Scientist: The target is a bacterial addiction module antidote protein of the HigA family.

Target sequence: MKKLTPIHPGNILLEEFLVPLSINMRQLALAIHVPSGRISQIINGKRDITVNTAYRLGKYFRTGPEFWLNLQQQYNLRINFEDWNQIKSTVPFCDHLAA

Starting antibody Fv: VH: QVQLKESGPDLVQPSQTLSLTCTVSGFSLTDSSIHWVRQPPGKGLEWVGTLLRGGKTKYNSALKSRLSISRDTSKNQVFLKLSSLETEDTAMYYCTRKEAQVDSDDENIYWGQGTSVTVSS VL: DIQMTQTTSSLSASLGDRVTFSCRASQDISKLLNWYQQKPDGTVKLLIFYASDLASGVPSRFSGSGSGTDYSLTIANLEQEDFATYFCQQTVGLSWTFGSGTKLEIK

Predicted starting complex, target first:
Amino acid sequence: MKKLTPIHPGNILLEEFLVPLSINMRQLALAIHVPSGRISQIINGKRDITVNTAYRLGKYFRTGPEFWLNLQQQYNLRINFEDWNQIKSTVPFCDHLAA
Amino acid sequence: QVQLKESGPDLVQPSQTLSLTCTVSGFSLTDSSIHWVRQPPGKGLEWVGTLLRGGKTKYNSALKSRLSISRDTSKNQVFLKLSSLETEDTAMYYCTRKEAQVDSDDENIYWGQGTSVTVSS
Amino acid sequence: DIQMTQTTSSLSASLGDRVTFSCRASQDISKLLNWYQQKPDGTVKLLIFYASDLASGVPSRFSGSGSGTDYSLTIANLEQEDFATYFCQQTVGLSWTFGSGTKLEIK
Repeated sequence: MKKLTPIHPGNILLEEFLVPLSINMRQLALAIHVPSGRISQIINGKRDITVNTAYRLGKYFRTGPEFWLNLQQQYNLRINFEDWNQIKSTVPFCDHLAA
Repeated sequence: QVQLKESGPDLVQPSQTLSLTCTVSGFSLTDSSIHWVRQPPGKGLEWVGTLLRGGKTKYNSALKSRLSISRDTSKNQVFLKLSSLETEDTAMYYCTRKEAQVDSDDENIYWGQGTSVTVSS
Repeated sequence: DIQMTQTTSSLSASLGDRVTFSCRASQDISKLLNWYQQKPDGTVKLLIFYASDLASGVPSRFSGSGSGTDYSLTIANLEQEDFATYFCQQTVGLSWTFGSGTKLEIK
């Protein structure tokens, strides 16, 4: 089975926003009032997009914060799929649903 | 070394279409945005429009109905067309380049030497 | 659009003087501001970017400062080649806007 690598939302920020719009990381960090190291960590997949950062990115790029938070949530689900396998084997269905 | 050179007619008549070419060297058009800026005689600089590295454009709202910016990446050329010319379009026209390197700490904006355009009967 | 205002149209100074140019934005531009030198022949050169960073090849007698809406360019120890016109520019977005410029003339 081929290994599928989940796409970090920082890759979307890089490839769909910064590169096509000719915006570098320092310019973005200045514009949204965050440390440039934070932008670098997000782009390199080392840091999550938090609610605060999602608001800043959502305002600057006119996407709204949900765009970034949804990307982060999808990534988190994908990278934790091993946890799901463990959870499936230990958490039962609720039998109160009469199913 | 990065270079930009504007070329085109120096005298055109009202109602005609201005066609300018920016010829570049020292970088790839797919790695940069190109910005056209003009300066009417005795006045300040005015942004005309931008061609992004992905080929999308954004135009000054005052000009956009008459303006077209395009490129030929194989020839290292960017083109400006401004239709329905008026005498107020008389200006020095510059092309500029902004590097798209996202991890650069520097701002790399380079200007061409400019080309003078007079719109007169 | 973000308006850039340079209220002084010209300054007079002598060789060796220190001069300061002012530029005001109509809103916070978060130090996304460039300074340019335009020679009488029309050539334009980047001097300062991000409000305070010196562009490559620019002498250290040039400096920039400011934040928010208020920005300054300073030239110390004026030299003959410094007599030119100086423009500020905001780079927050693609719709670039420029100040009207301040001409530095020899006294």

None of these binders has been made or assayed, so structures and outcomes alike are predictions.

What does heavy S33V do, numbering sequentially along each chain?

Colleague: It comes out ahead in the prediction. Heavy Ser33, in CDR-H1, only grazes target Ser22, whereas valine rests against it, probably because the branched side chain fills the space better. This design becomes the template, the running best on which the next trial builds.

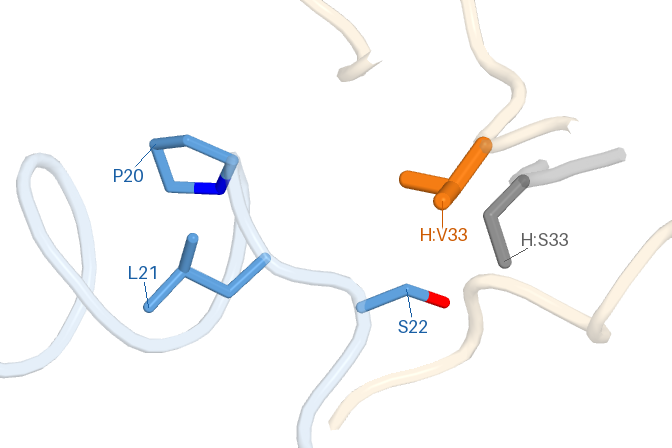
Heavy S33V beside target Pro20, Leu21 and Ser22, with the old side chain gray, the new one orange and target residues blue. Only one of the repeated predictions is pictured each time, with dashes for its possible hydrogen bonds; some don't hold up in repeat predictions, and the text doesn't count them.

Scientist: What about heavy L52V together with heavy V102T?

Colleague: The predicted effect is negative, so the template stays. In CDR-H2, either side chain at heavy 52 contacts target Leu21, and heavy Arg53 gains a backbone hydrogen bond to target Pro20. In CDR-H3, Thr102 keeps the backbone bond to target Met25 and the packing against Leu14 and Leu18, but loses valine's packing against Val19 and Met25. A hydroxyl may suit this greasy patch poorly, though either replacement could be responsible.

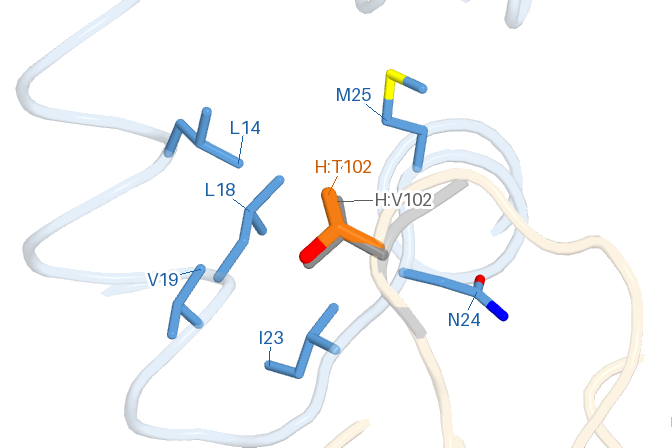
Heavy V102T among target Leu14, Leu18, Val19 and Met25.

Scientist: How do light S30Y and light D53Q fare?

Colleague: That variant is predicted to bind worse and is set aside. Light Tyr30, in CDR-L1, keeps serine's hydrogen bond to target His33 and leans on Leu30 and His33, but gives up a bond to the Leu30 backbone. In CDR-L2, Gln53 hardly reaches target Arg26, which now forms its salt bridge with heavy Asp105 instead of light Asp53. These mixed changes single out no cause.

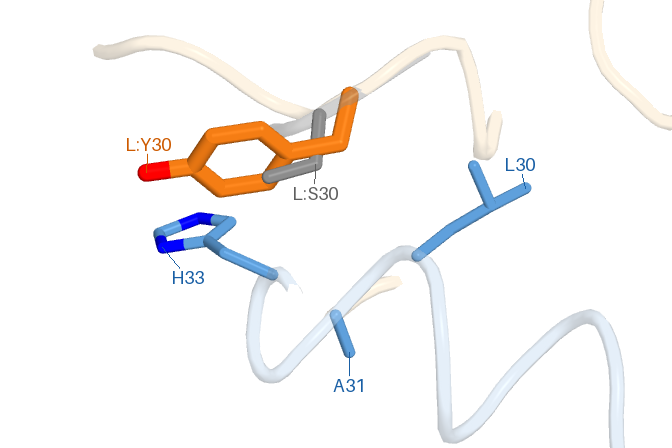
Light S30Y with target Leu30, Ala31 and His33.

Scientist: And heavy L52I with heavy Q101P?

Colleague: This is expected to be a stronger binder, and both replacements enter the template. Heavy Ile52 sits against target Leu21 as leucine does, and Pro101 in CDR-H3, like glutamine, only brushes target Asn24. Nearby, heavy Val33 gains contact with target Leu21, heavy Ala100 with target Asn24, and heavy Arg53 bonds to the target Pro20 backbone. Light Ser30 loses its bond to target Leu30. The heavy loops may settle better, though neither replacement can take sole credit.

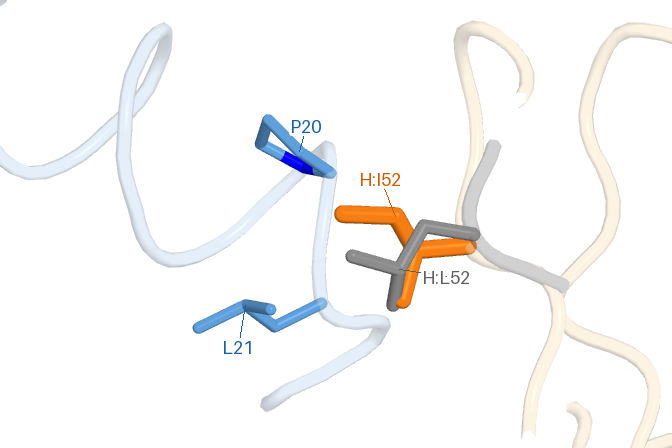
Heavy L52I next to target Pro20 and Leu21.

Scientist: What happens with heavy K58Y and light V92I?

Colleague: The predicted effect is positive, and both are carried forward. Their own contacts don't explain it: heavy 58, in CDR-H2, has no lasting target contact either way, and light 92, in CDR-L3, keeps its backbone bond to target Tyr60. Elsewhere, heavy Ile52 reaches target Pro20 and the heavy Ala100 backbone bonds to target Ser22, while light Tyr50 loses contact with target Leu30.

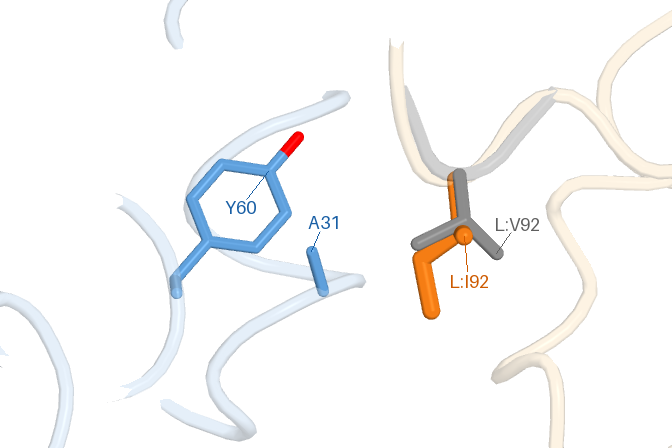
Light V92I near target Ala31 and Tyr60.

Scientist: What does light T91S do alone?

Colleague: Predicted binding is about the same, so the template keeps threonine. This CDR-L3 residue bonds to target Gln27 through its backbone, which serine does too. Light Tyr50 regains target Leu30 and light Ile92 adds a backbone bond to target Gln27, without a clear benefit. Threonine's methyl group seems dispensable.

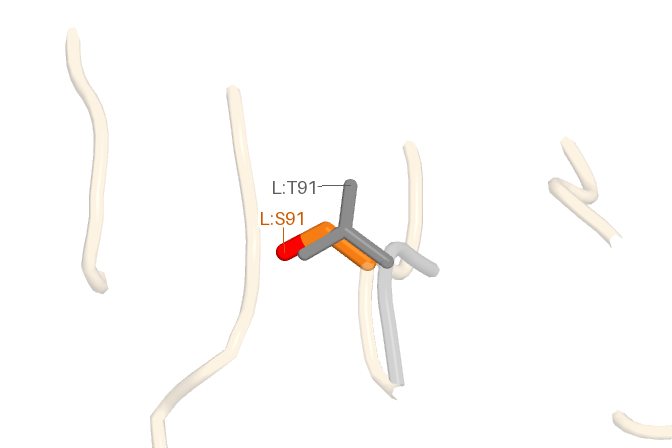
The light T91S replacement in close-up.

Scientist: And heavy T30S?

Colleague: It comes out level in the prediction and isn't kept. Neither residue at this CDR-H1 position holds a steady contact with the target, which is probably why removing a methyl group matters so little.

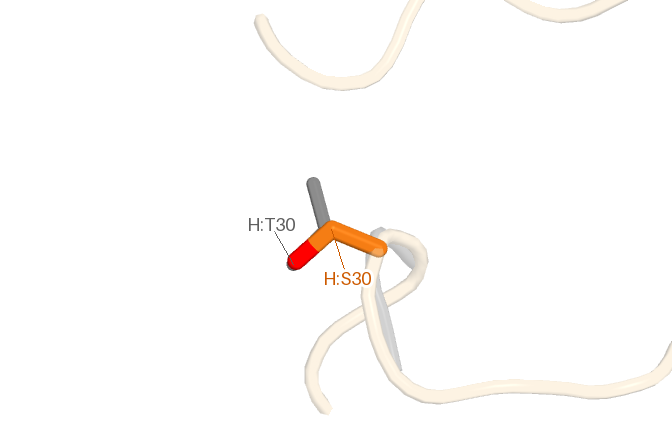
The heavy T30S replacement in close-up.

Scientist: How does the trial with heavy V102L and light S30G turn out?

Colleague: It comes out behind in the prediction, leaving the template unchanged. Heavy Leu102 still meets target Leu14 and Leu18 and adds packing against Met25, but loses the backbone hydrogen bond to Met25. Heavy Ala100 also loses its bond to target Ser22, so the longer side chain may displace the loop. Light Gly30 lacks serine's bonds to target Leu30 and His33, although light Tyr50 regains contact with that leucine. Either replacement could carry the cost.

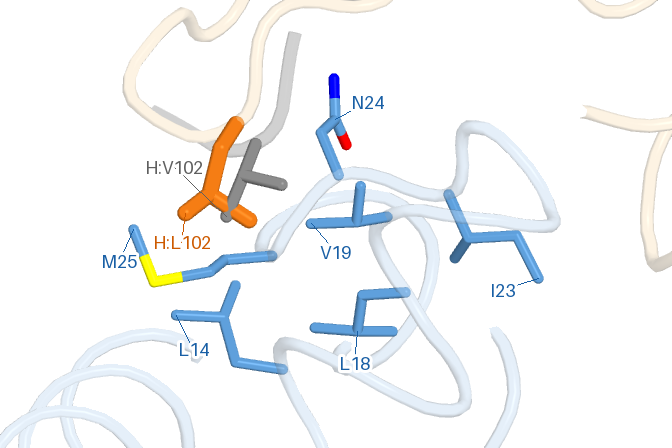
Heavy V102L among target Leu14, Leu18, Val19 and Met25.

Scientist: What about heavy R53H, light D53S and light S95D together?

Colleague: That design is predicted to bind better and becomes the template. Heavy His53 retains arginine's contacts with target Val19 and Pro20 and adds a hydrogen bond to the Val19 backbone. Light Ser53 trades the salt bridge with target Arg26 for a hydrogen bond, so a negative charge appears unnecessary there. Light 95, in CDR-L3, has no stable contact before or after. Light Tyr50 also picks up target Leu30, and light Ile92 bonds to target Gln27. Histidine's extra bond may help, but the trial doesn't isolate it.

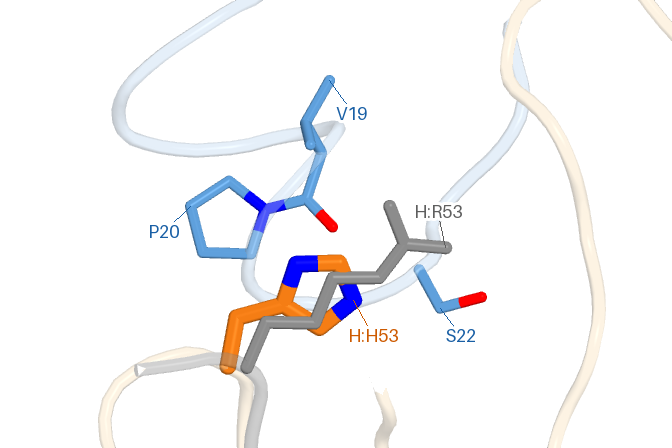
Heavy R53H beside target Val19, Pro20 and Ser22.

Scientist: What does heavy P101L do?

Colleague: The predicted effect is strongly negative, so proline stays. Heavy Pro101 only skims target Asn24, yet with leucine the antibody has no reliable placement on the target. Direct contacts don't explain that. Since glutamine is tolerated earlier, leucine in particular may disturb the shape of CDR-H3.

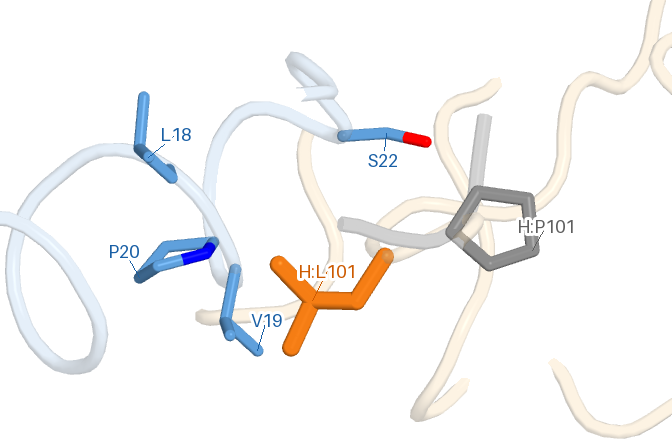
Heavy P101L laid onto the earlier design's pose, with target Leu18, Val19, Pro20 and Ser22.

Scientist: How about light F49Y with light G93Y?

Colleague: The predicted effect is roughly neutral, and neither is retained. Light 49, in the framework, stays at the fringe of target Arg26. In CDR-L3, Tyr93 lies against target Tyr60, which glycine scarcely reaches, but light Ile92 loses its backbone bond to target Gln27. The gain and loss may cancel.

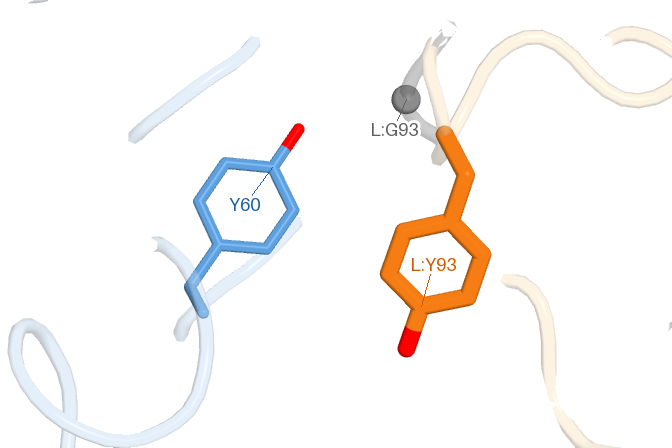
Light G93Y with target Tyr60.

Scientist: And light S30A with light Y50E?

Colleague: This variant is expected to be a weaker binder, so the template stands. Light Ala30 touches target Leu30 but cannot make serine's bond to His33. In CDR-L2, Glu50 forms a salt bridge with target Arg26 while giving up tyrosine's bond to Asn24 and packing against Gln27. Light Ile92 gains target Ala31, but heavy His53 loses target Val19, and heavy Asp105 loses its bond to target Arg26. A new charge pair apparently cannot repay these losses.

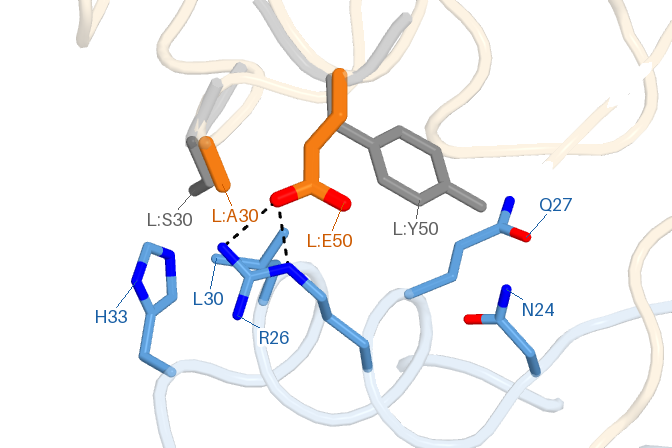
Light Y50E and S30A with target Asn24, Arg26, Gln27, Leu30 and His33.

Scientist: What comes of V33T, H53R and E107D, all in the heavy chain?

Colleague: Together they come out behind in the prediction and are dropped. Heavy Thr33 exchanges valine's packing against target Leu21 and Ser22 for hydrogen bonds to Pro20 and Ser22. Heavy Arg53 lacks histidine's bond to target Val19, and heavy Ala100 loses its bond to target Ser22. Position 107, in CDR-H3, stays marginal to target Gln27. This fits a preference for nonpolar packing at heavy 33, though the reversal at heavy 53 could matter as much.

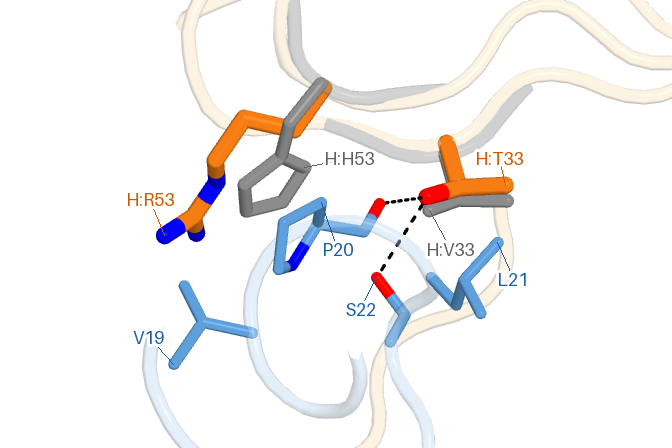
Heavy H53R and V33T beside target Val19, Pro20, Leu21 and Ser22.

Scientist: How do heavy I52Y and light T91L fare?

Colleague: The design is predicted to bind far worse, and neither is kept. In the template, heavy Ile52 nestles against target Pro20 and Leu21, and the light Thr91 backbone bonds to target Gln27. The variant has no trustworthy bound arrangement, so its contacts are unknown. Both side chains grow, making crowding plausible at either site.

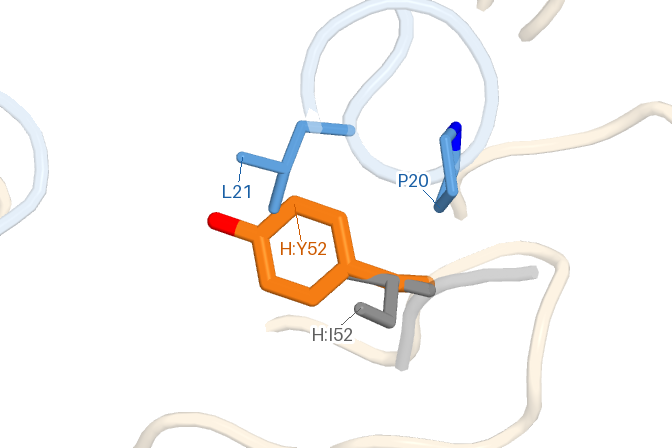
Heavy I52Y laid onto the earlier design's pose, with target Pro20 and Leu21.

Scientist: What about light L32E with light T91V?

Colleague: They come out far behind in the prediction, and the template holds. Again the antibody cannot be placed with confidence. Light Leu32, in CDR-L1, covers target Gln27, Leu30 and Ala31, where burying a charge would probably be costly. Valine at light 91 is about threonine's size but lacks the hydroxyl that threonine and serine share, so it may contribute too.

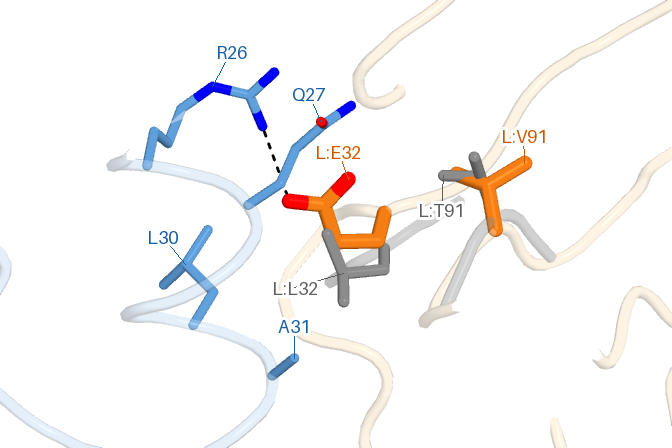
Light L32E and T91V with target Arg26, Gln27, Leu30 and Ala31.

Scientist: And heavy D106T combined with light S53R and light I92V?

Colleague: That is expected to be a much weaker binder, and none is adopted. Heavy Thr106, in CDR-H3, preserves the backbone bond to target Asn24. Light Arg53 puts a positive charge beside target Arg26 in place of serine's hydrogen bond, and heavy Asp105 loses its hold on Arg26. Light Val92 keeps the bond to target Tyr60 but not Gln27, and heavy His53 loses its bond to target Val19. Heavy Val102 gains packing against target Met25, and light Ser30 a bond to target Leu30. Charge repulsion is a likely contributor, though it isn't isolated.

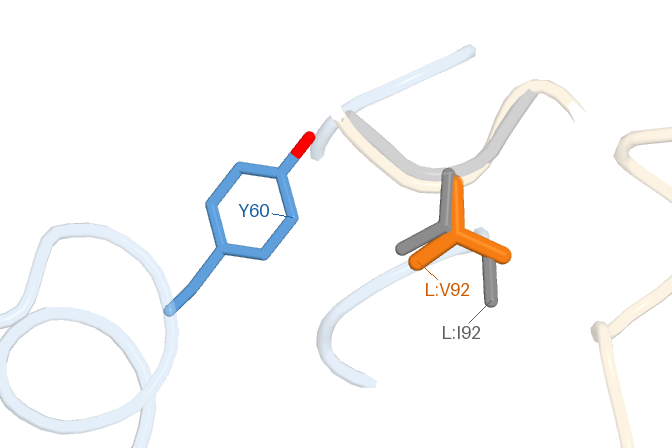
Light I92V near target Tyr60.

Scientist: Which design is best overall?

Colleague: The template carrying heavy S33V, L52I, R53H, K58Y and Q101P, with light D53S, V92I and S95D. It is predicted to bind far better than the start, and its interface is modelled with confidence.

Final design: VH: QVQLKESGPDLVQPSQTLSLTCTVSGFSLTDSVIHWVRQPPGKGLEWVGTLIHGGKTYYNSALKSRLSISRDTSKNQVFLKLSSLETEDTAMYYCTRKEAPVDSDDENIYWGQGTSVTVSS VL: DIQMTQTTSSLSASLGDRVTFSCRASQDISKLLNWYQQKPDGTVKLLIFYASSLASGVPSRFSGSGSGTDYSLTIANLEQEDFATYFCQQTIGLDWTFGSGTKLEIK

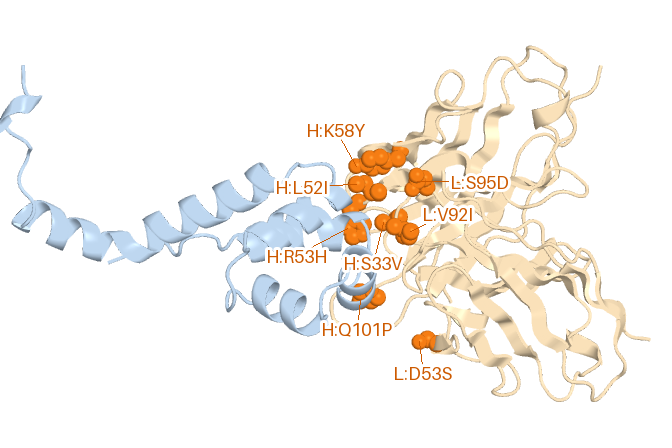
The whole final complex, with the target pale blue, the binder pale orange and side chains that differ from the start as orange spheres.

Scientist: So what does this target want from a binder?

Colleague: The predictions favor compact nonpolar side chains on the heavy chain: Val33 and Ile52 around target Pro20 to Ser22, and Val102 against target Leu14, Leu18 and Val19. They also favor a design with heavy His53 bonding to the target backbone and heavy Pro101 in CDR-H3. That loop's backbone bonds to target Ser22, Asn24, Met25 and Arg26, while heavy Lys98 reaches target Ser22 and Gln27.

On the light chain, the favored design has Leu32 and Tyr50 covering the target helix around Gln27 and Leu30. Small hydroxyl-bearing residues fit at light 30, 53 and 91, and the backbone of light 91 and 92 engages target Gln27 and Tyr60.

The clearest thing to avoid is leucine at heavy 101. Less certainly, because the replacements come in groups, the predictions disfavor threonine at heavy 33, threonine or leucine at heavy 102, a bulky ring at heavy 52, charge at light 32 or 50, nonpolar residues at light 91, losing light Ser30, and positive charge facing target Arg26.